# Antibody Fv design against acyl-CoA-binding protein

Target, acyl-CoA-binding protein from Sauria: MSEAAFQKAAEEVKQLKSQPTDQEMLQVYSHYKQATVGDVNTGMSKEDAMKAYIAKVEELKGKYGI

Starting Fv, numbered sequentially along each chain: VH: QVQLVQSGAEVKKPGSSVKVSCKASGGSISNVIVSWVRQAPGQGLEWMGWIIMKYGIVNYAQKFQGRVIITADESSNTAYMELNSLKSEDTAVYYCAKNLTDEGVIISFLDYNGLDIWGQGTMVTVSS VL: DIVLTQTPLSLPVSLGDQASISCRSSQSLVSTSGTNYLHWYLQKPGQSPKLLIYKASNRASGVPDRFSGSGSGTDFTLKISRVEAEDLGVYFCSQGYDPLNPTFGAGTKLELK

All structures and binding outcomes here were computed, and none came from an assay.

## Heavy V105P

Heavy V105, in CDR-H3, only grazed target K14. Proline seemed to leave predicted affinity about where it was, and the change was dropped. P105 rested against target K17, possibly trading one minor contact for another.

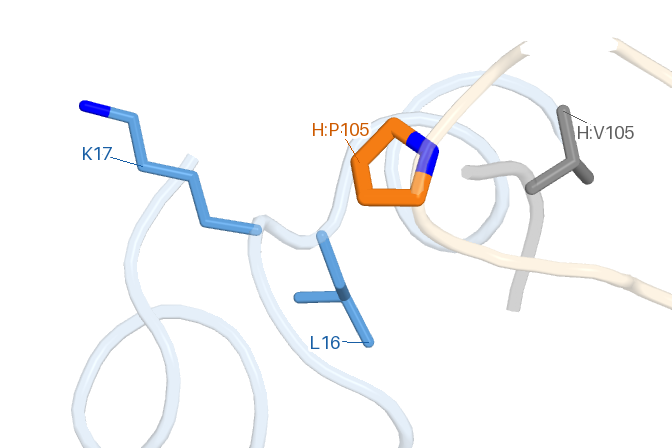
Heavy V105P near target L16 and K17, with the old binder overlaid on the new pose, the old side chain gray, the new one orange and target residues blue. Here and below, any dashes link polar atoms that lie close in one sampled model; the text follows the consensus of the predictions, so the two can differ.

## Heavy N59Y

Heavy N59, in CDR-H2, made marginal contact with target Y29 and K33. The tyrosine variant was predicted to bind worse and was set aside. Y59 reached target K33 and V37, but heavy L110 lost its backbone hydrogen bond to target K14, and light S31 its packing on target E11. The bulky ring may have shifted the Fv.

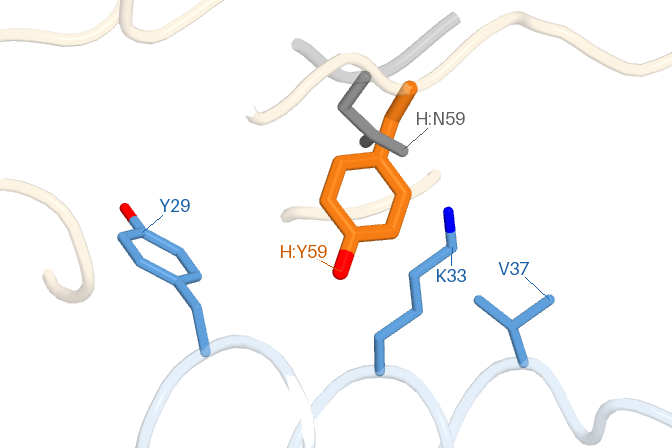
Heavy N59Y with target Y29, K33 and V37.

## Heavy I106R

Heavy I106, in CDR-H3, lay against target loop residues S18, Q19 and P20. Benchmarked against the baseline, the arginine variant ranked higher for predicted binding and replaced it.

R106 hydrogen-bonded to the backbone of target L16 and K17 and packed against L16 and S18, while its own backbone bonded to target Q19 and the backbone of K14. Heavy L110 also picked up target A10. Exposed loop carbonyls probably suited a long hydrogen-bond donor better than isoleucine.

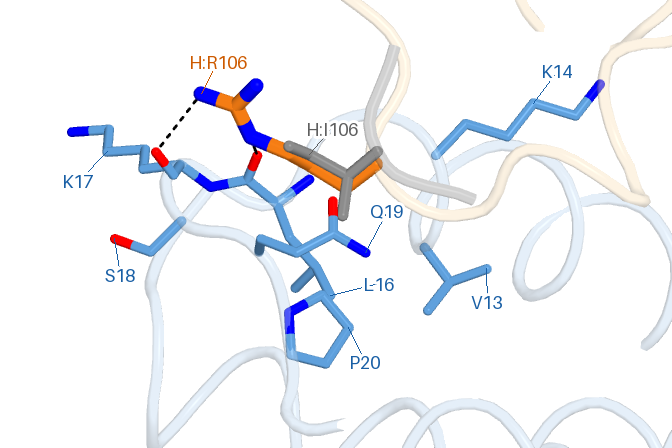
Heavy I106R with target V13, K14 and the loop from L16 to P20.

## Heavy F109L

Heavy F109, in CDR-H3, sat against helical target residues V28, Y29 and Y32. Leucine appeared to lower predicted affinity, so phenylalanine stayed. L109 touched only target M25, and heavy R106 lost much of its hold on the target loop, despite new contacts from heavy D111 and light Y37. Leucine was probably too small to span the patch the ring had covered.

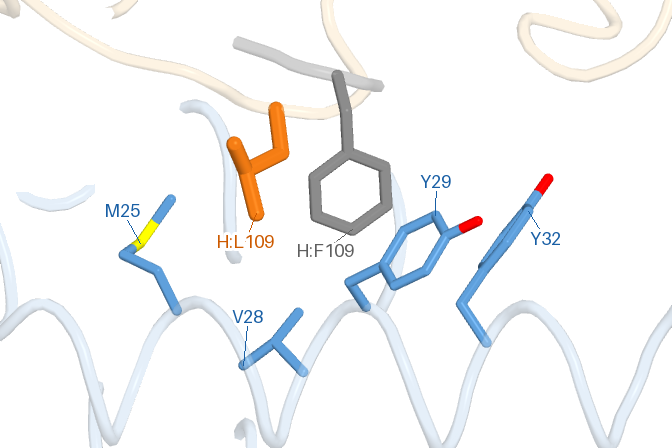
Heavy F109L with target M25, V28, Y29 and Y32.

## Light T32W

Light T32, in CDR-L1, contacted target Q7 and K8. The prediction marked the tryptophan variant as a weaker binder, and it was discarded. W32 kept both contacts and added target E11, so the contacts did not explain the decline.

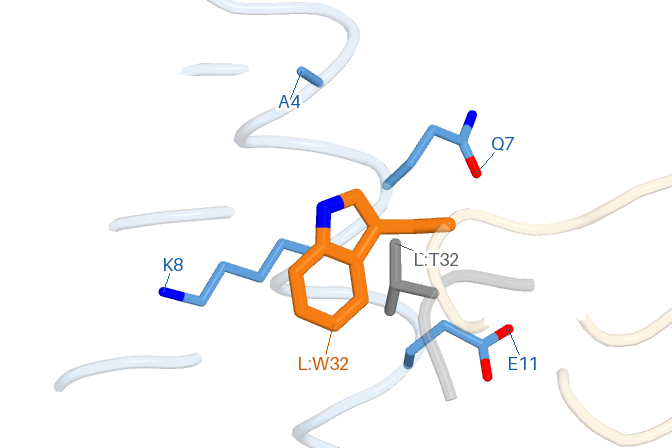
Light T32W with target A4, Q7, K8 and E11.

## Heavy W50Y

Heavy W50, beside target Y29 in CDR-H2, hardly met it. Against the baseline, the tyrosine variant ranked far lower for predicted binding and was rejected.

Y50 stayed just as peripheral. Heavy D111 gained target K14, but heavy F109 lost target V28 and Y32, and heavy R106 lost its backbone bond to target Q19. The larger tryptophan ring may have held CDR-H3 in position.

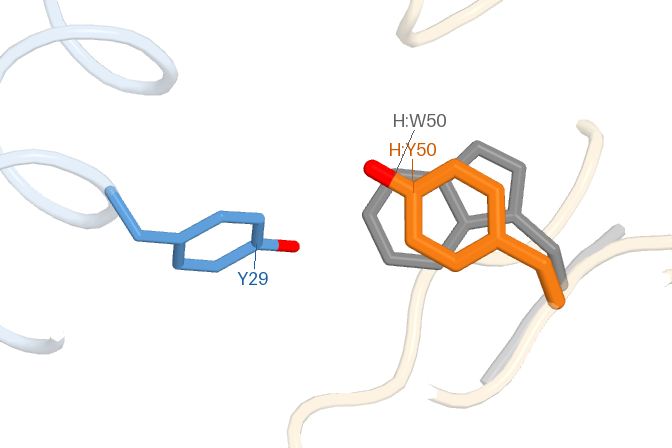
Heavy W50Y with target Y29.

## Light Y37L

Light Y37, in CDR-L1, hydrogen-bonded to target K14. Leucine seemed to reduce predicted affinity sharply and was not kept. L37 made no lasting target contact, light S31 lost its hydrogen bond to target E11, and light T32 and heavy L110 slipped off target K8 and A10, respectively. Losing tyrosine's reach and hydroxyl probably loosened the hold on this whole helix.

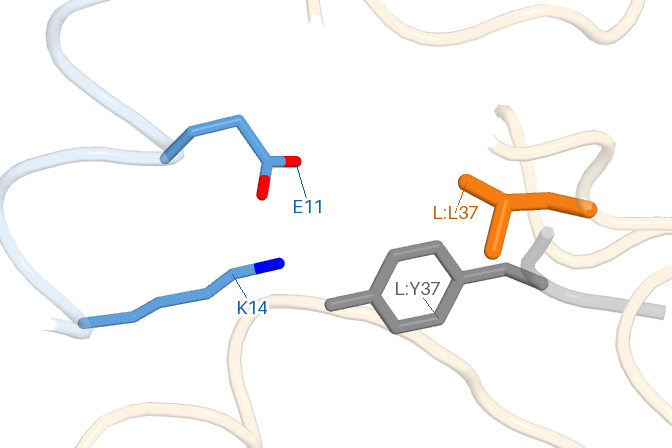
Light Y37L with target E11 and K14.

## Heavy V58I

Heavy V58, in CDR-H2, brushed target Y29 and K33. Isoleucine was predicted to be a roughly neutral change, leaving the baseline in place. I58 hydrogen-bonded to target Y29 through its backbone, so the extra carbon likely had little to contribute.

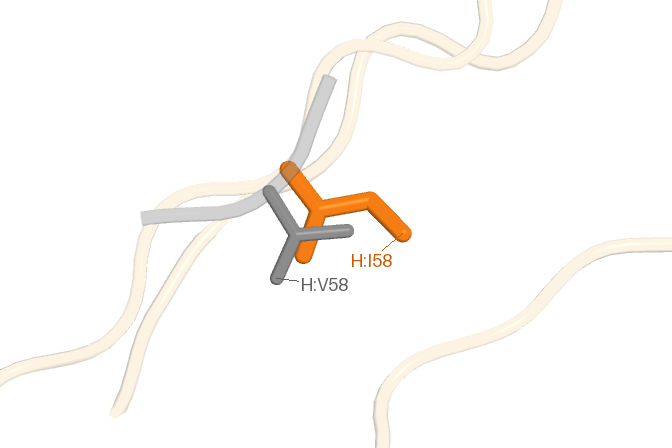
Heavy V58I, with no target residue close enough to be drawn.

## Heavy I57T

Heavy I57, in CDR-H2, packed against helical target residues L26 and Y29. The threonine variant fell far below the baseline in predicted binding and was dropped. No reliable pose emerged, so its contacts could not be read. A short, polar side chain was plausibly a poor match for this hydrophobic surface.

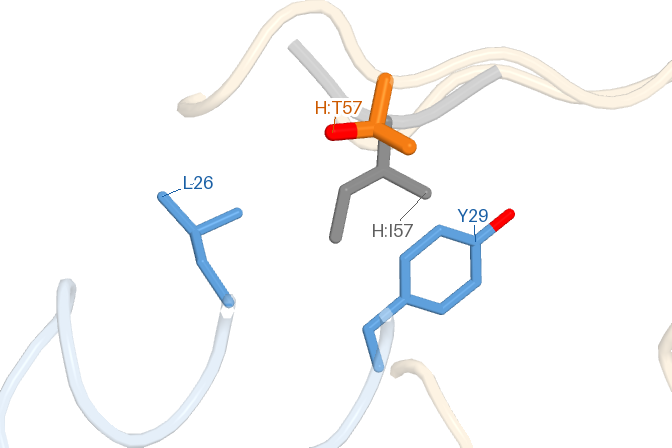
Heavy I57T with target L26 and Y29.

## Heavy I57M

The same heavy I57, resting on target L26 and Y29, was changed to methionine. This appeared to raise predicted affinity, and the variant became the baseline, carrying heavy I106R with it.

M57 kept both partners. Heavy V58 gained a backbone hydrogen bond to target K33, while heavy R106 lost its backbone bond to target K14. The longer, flexible side chain may have let CDR-H2 settle better against the helix.

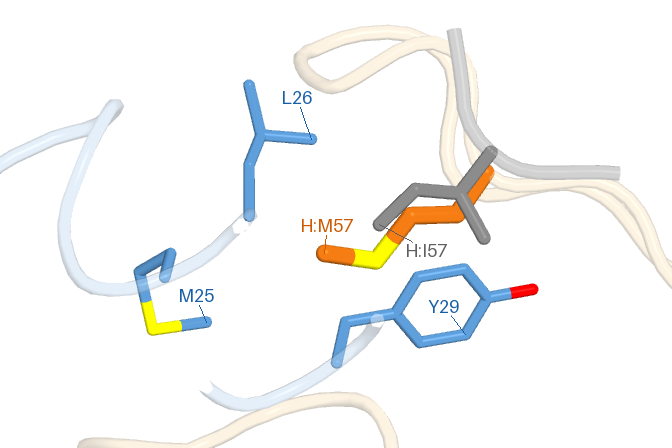
Heavy I57M with target M25, L26 and Y29.

## Light L100F

Light L100, in CDR-L3, nestled against target Y32, K33 and V37. The prediction flagged the phenylalanine variant as a much worse binder, and leucine was retained.

F100 added target Y29, heavy K54 formed a salt bridge with target D22, and heavy R106 regained its bond to target K14. However, light P99 lost target Y32 and light T32 lost target K8. The ring may have crowded the site, though the contacts did not account for so large a drop.

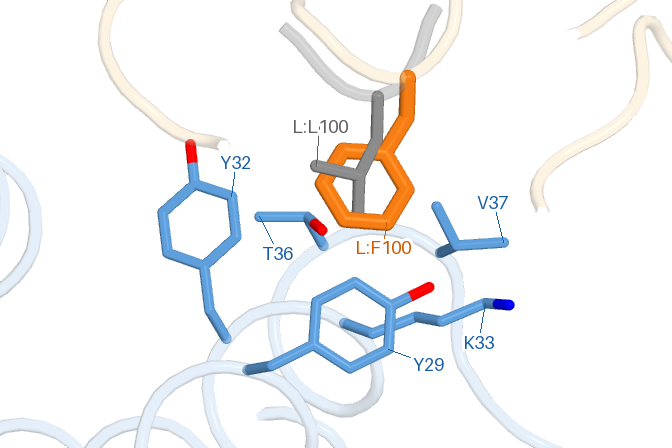
Light L100F with target Y29, Y32, K33, T36 and V37.

## Heavy V58T

In this baseline, the backbone of heavy V58 hydrogen-bonded to target Y29 and K33. The threonine variant ranked about equally for predicted binding and was not adopted. T58 kept both bonds. As with isoleucine, the result suggested that the backbone did the work here.

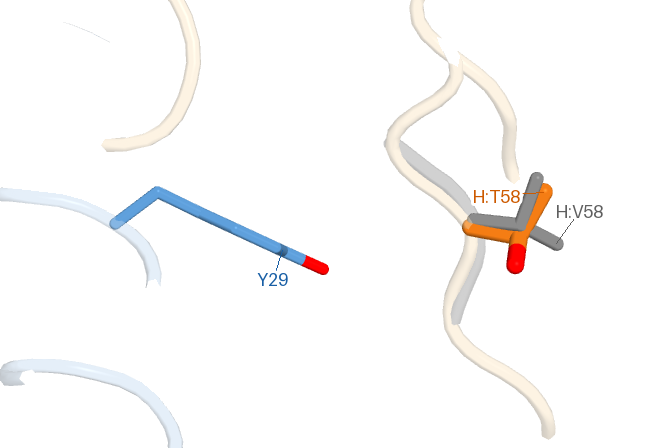
Heavy V58T with target Y29.

## Heavy N59Q

Heavy N59 by now hydrogen-bonded to target Y29 and K33. Glutamine seemed to lower predicted affinity, so asparagine stayed. Q59 bonded only to Y29, heavy V58 also lost its bond to K33, and heavy R106 stopped packing on target Q19. Gains at heavy W50, M57 and R106 did not compensate. Like tyrosine, glutamine was probably too long for this spot.

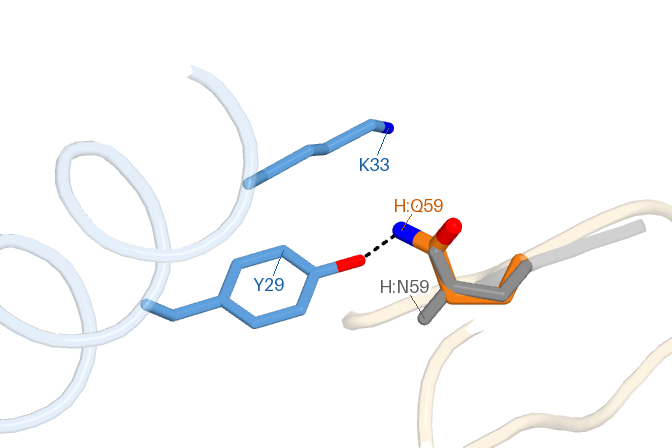
Heavy N59Q with target Y29 and K33.

## Heavy I107E

Heavy I107, in CDR-H3, covered target V13, P20 and M25. The glutamate variant was predicted to bind far worse and was rejected. E107 merely skimmed target Q19, heavy N59 lost both hydrogen bonds, and heavy V105 left target K14. A carboxylate was likely too costly to bury in this nonpolar patch.

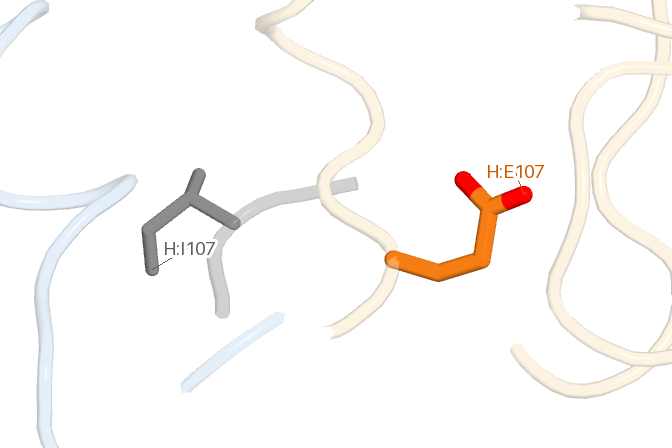
Heavy I107E, with the old binder overlaid on the new pose and no target residue close enough to be drawn.

## Heavy M57V

Heavy M57 lay across target L26 and Y29. Compared with the baseline, the valine variant ranked far lower for predicted binding and was not kept.

V57 reached only Y29. Heavy V58 lost its bond to target K33 and heavy F109 lost target M25, although heavy N59 and R106 each gained a contact. Together with threonine, isoleucine and methionine, this suggested that the position needed length as well as hydrophobicity.

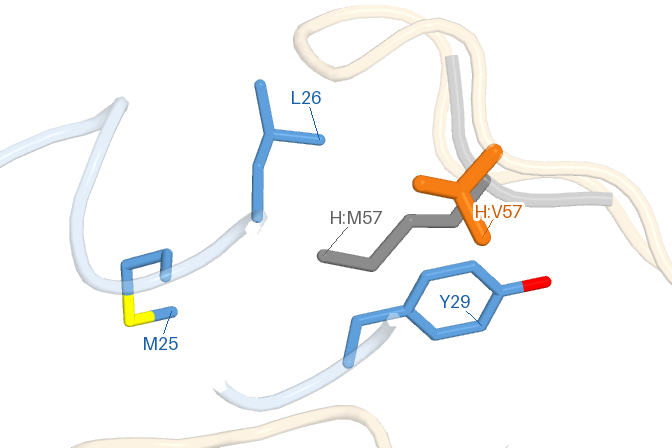
Heavy M57V with target M25, L26 and Y29.

## Final design

The best design carried heavy I106R and heavy I57M. It was predicted to bind far better than the starting Fv, with moderate confidence in the modelled interface.

Final sequence: VH: QVQLVQSGAEVKKPGSSVKVSCKASGGSISNVIVSWVRQAPGQGLEWMGWIIMKYGMVNYAQKFQGRVIITADESSNTAYMELNSLKSEDTAVYYCAKNLTDEGVRISFLDYNGLDIWGQGTMVTVSS VL: DIVLTQTPLSLPVSLGDQASISCRSSQSLVSTSGTNYLHWYLQKPGQSPKLLIYKASNRASGVPDRFSGSGSGTDFTLKISRVEAEDLGVYFCSQGYDPLNPTFGAGTKLELK

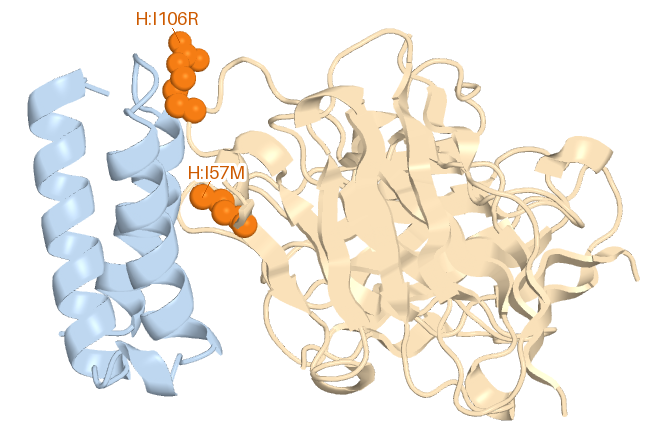
The final complex, with the target pale blue, the binder pale orange and the changed side chains as orange spheres.

## What this target wants from a binder

The predictions favored well-fitted hydrophobic side chains on the target's nonpolar surface: methionine at heavy 57 for target L26 and Y29, isoleucine at heavy 107 for target V13, P20 and M25, phenylalanine at heavy 109 for target M25, V28, Y29 and Y32, and leucine at light 100 for target Y32, K33 and V37.

At polar sites they favored hydrogen-bonding groups of the right reach: arginine at heavy 106 for the target loop backbone, asparagine at heavy 59 for target Y29 and K33, and tyrosine at light 37 for target K14. Heavy Y55, heavy L110, light S31, light S33 and light P99 also carried modelled contacts but were never varied. Heavy 58 and 105 tolerated the changes tried.

The predictions disfavored short side chains at heavy 57, a negative charge at heavy 107, smaller replacements for heavy W50, heavy F109 or light Y37, and added bulk at heavy 59, light 32 or light 100, even where that bulk touched more of the target.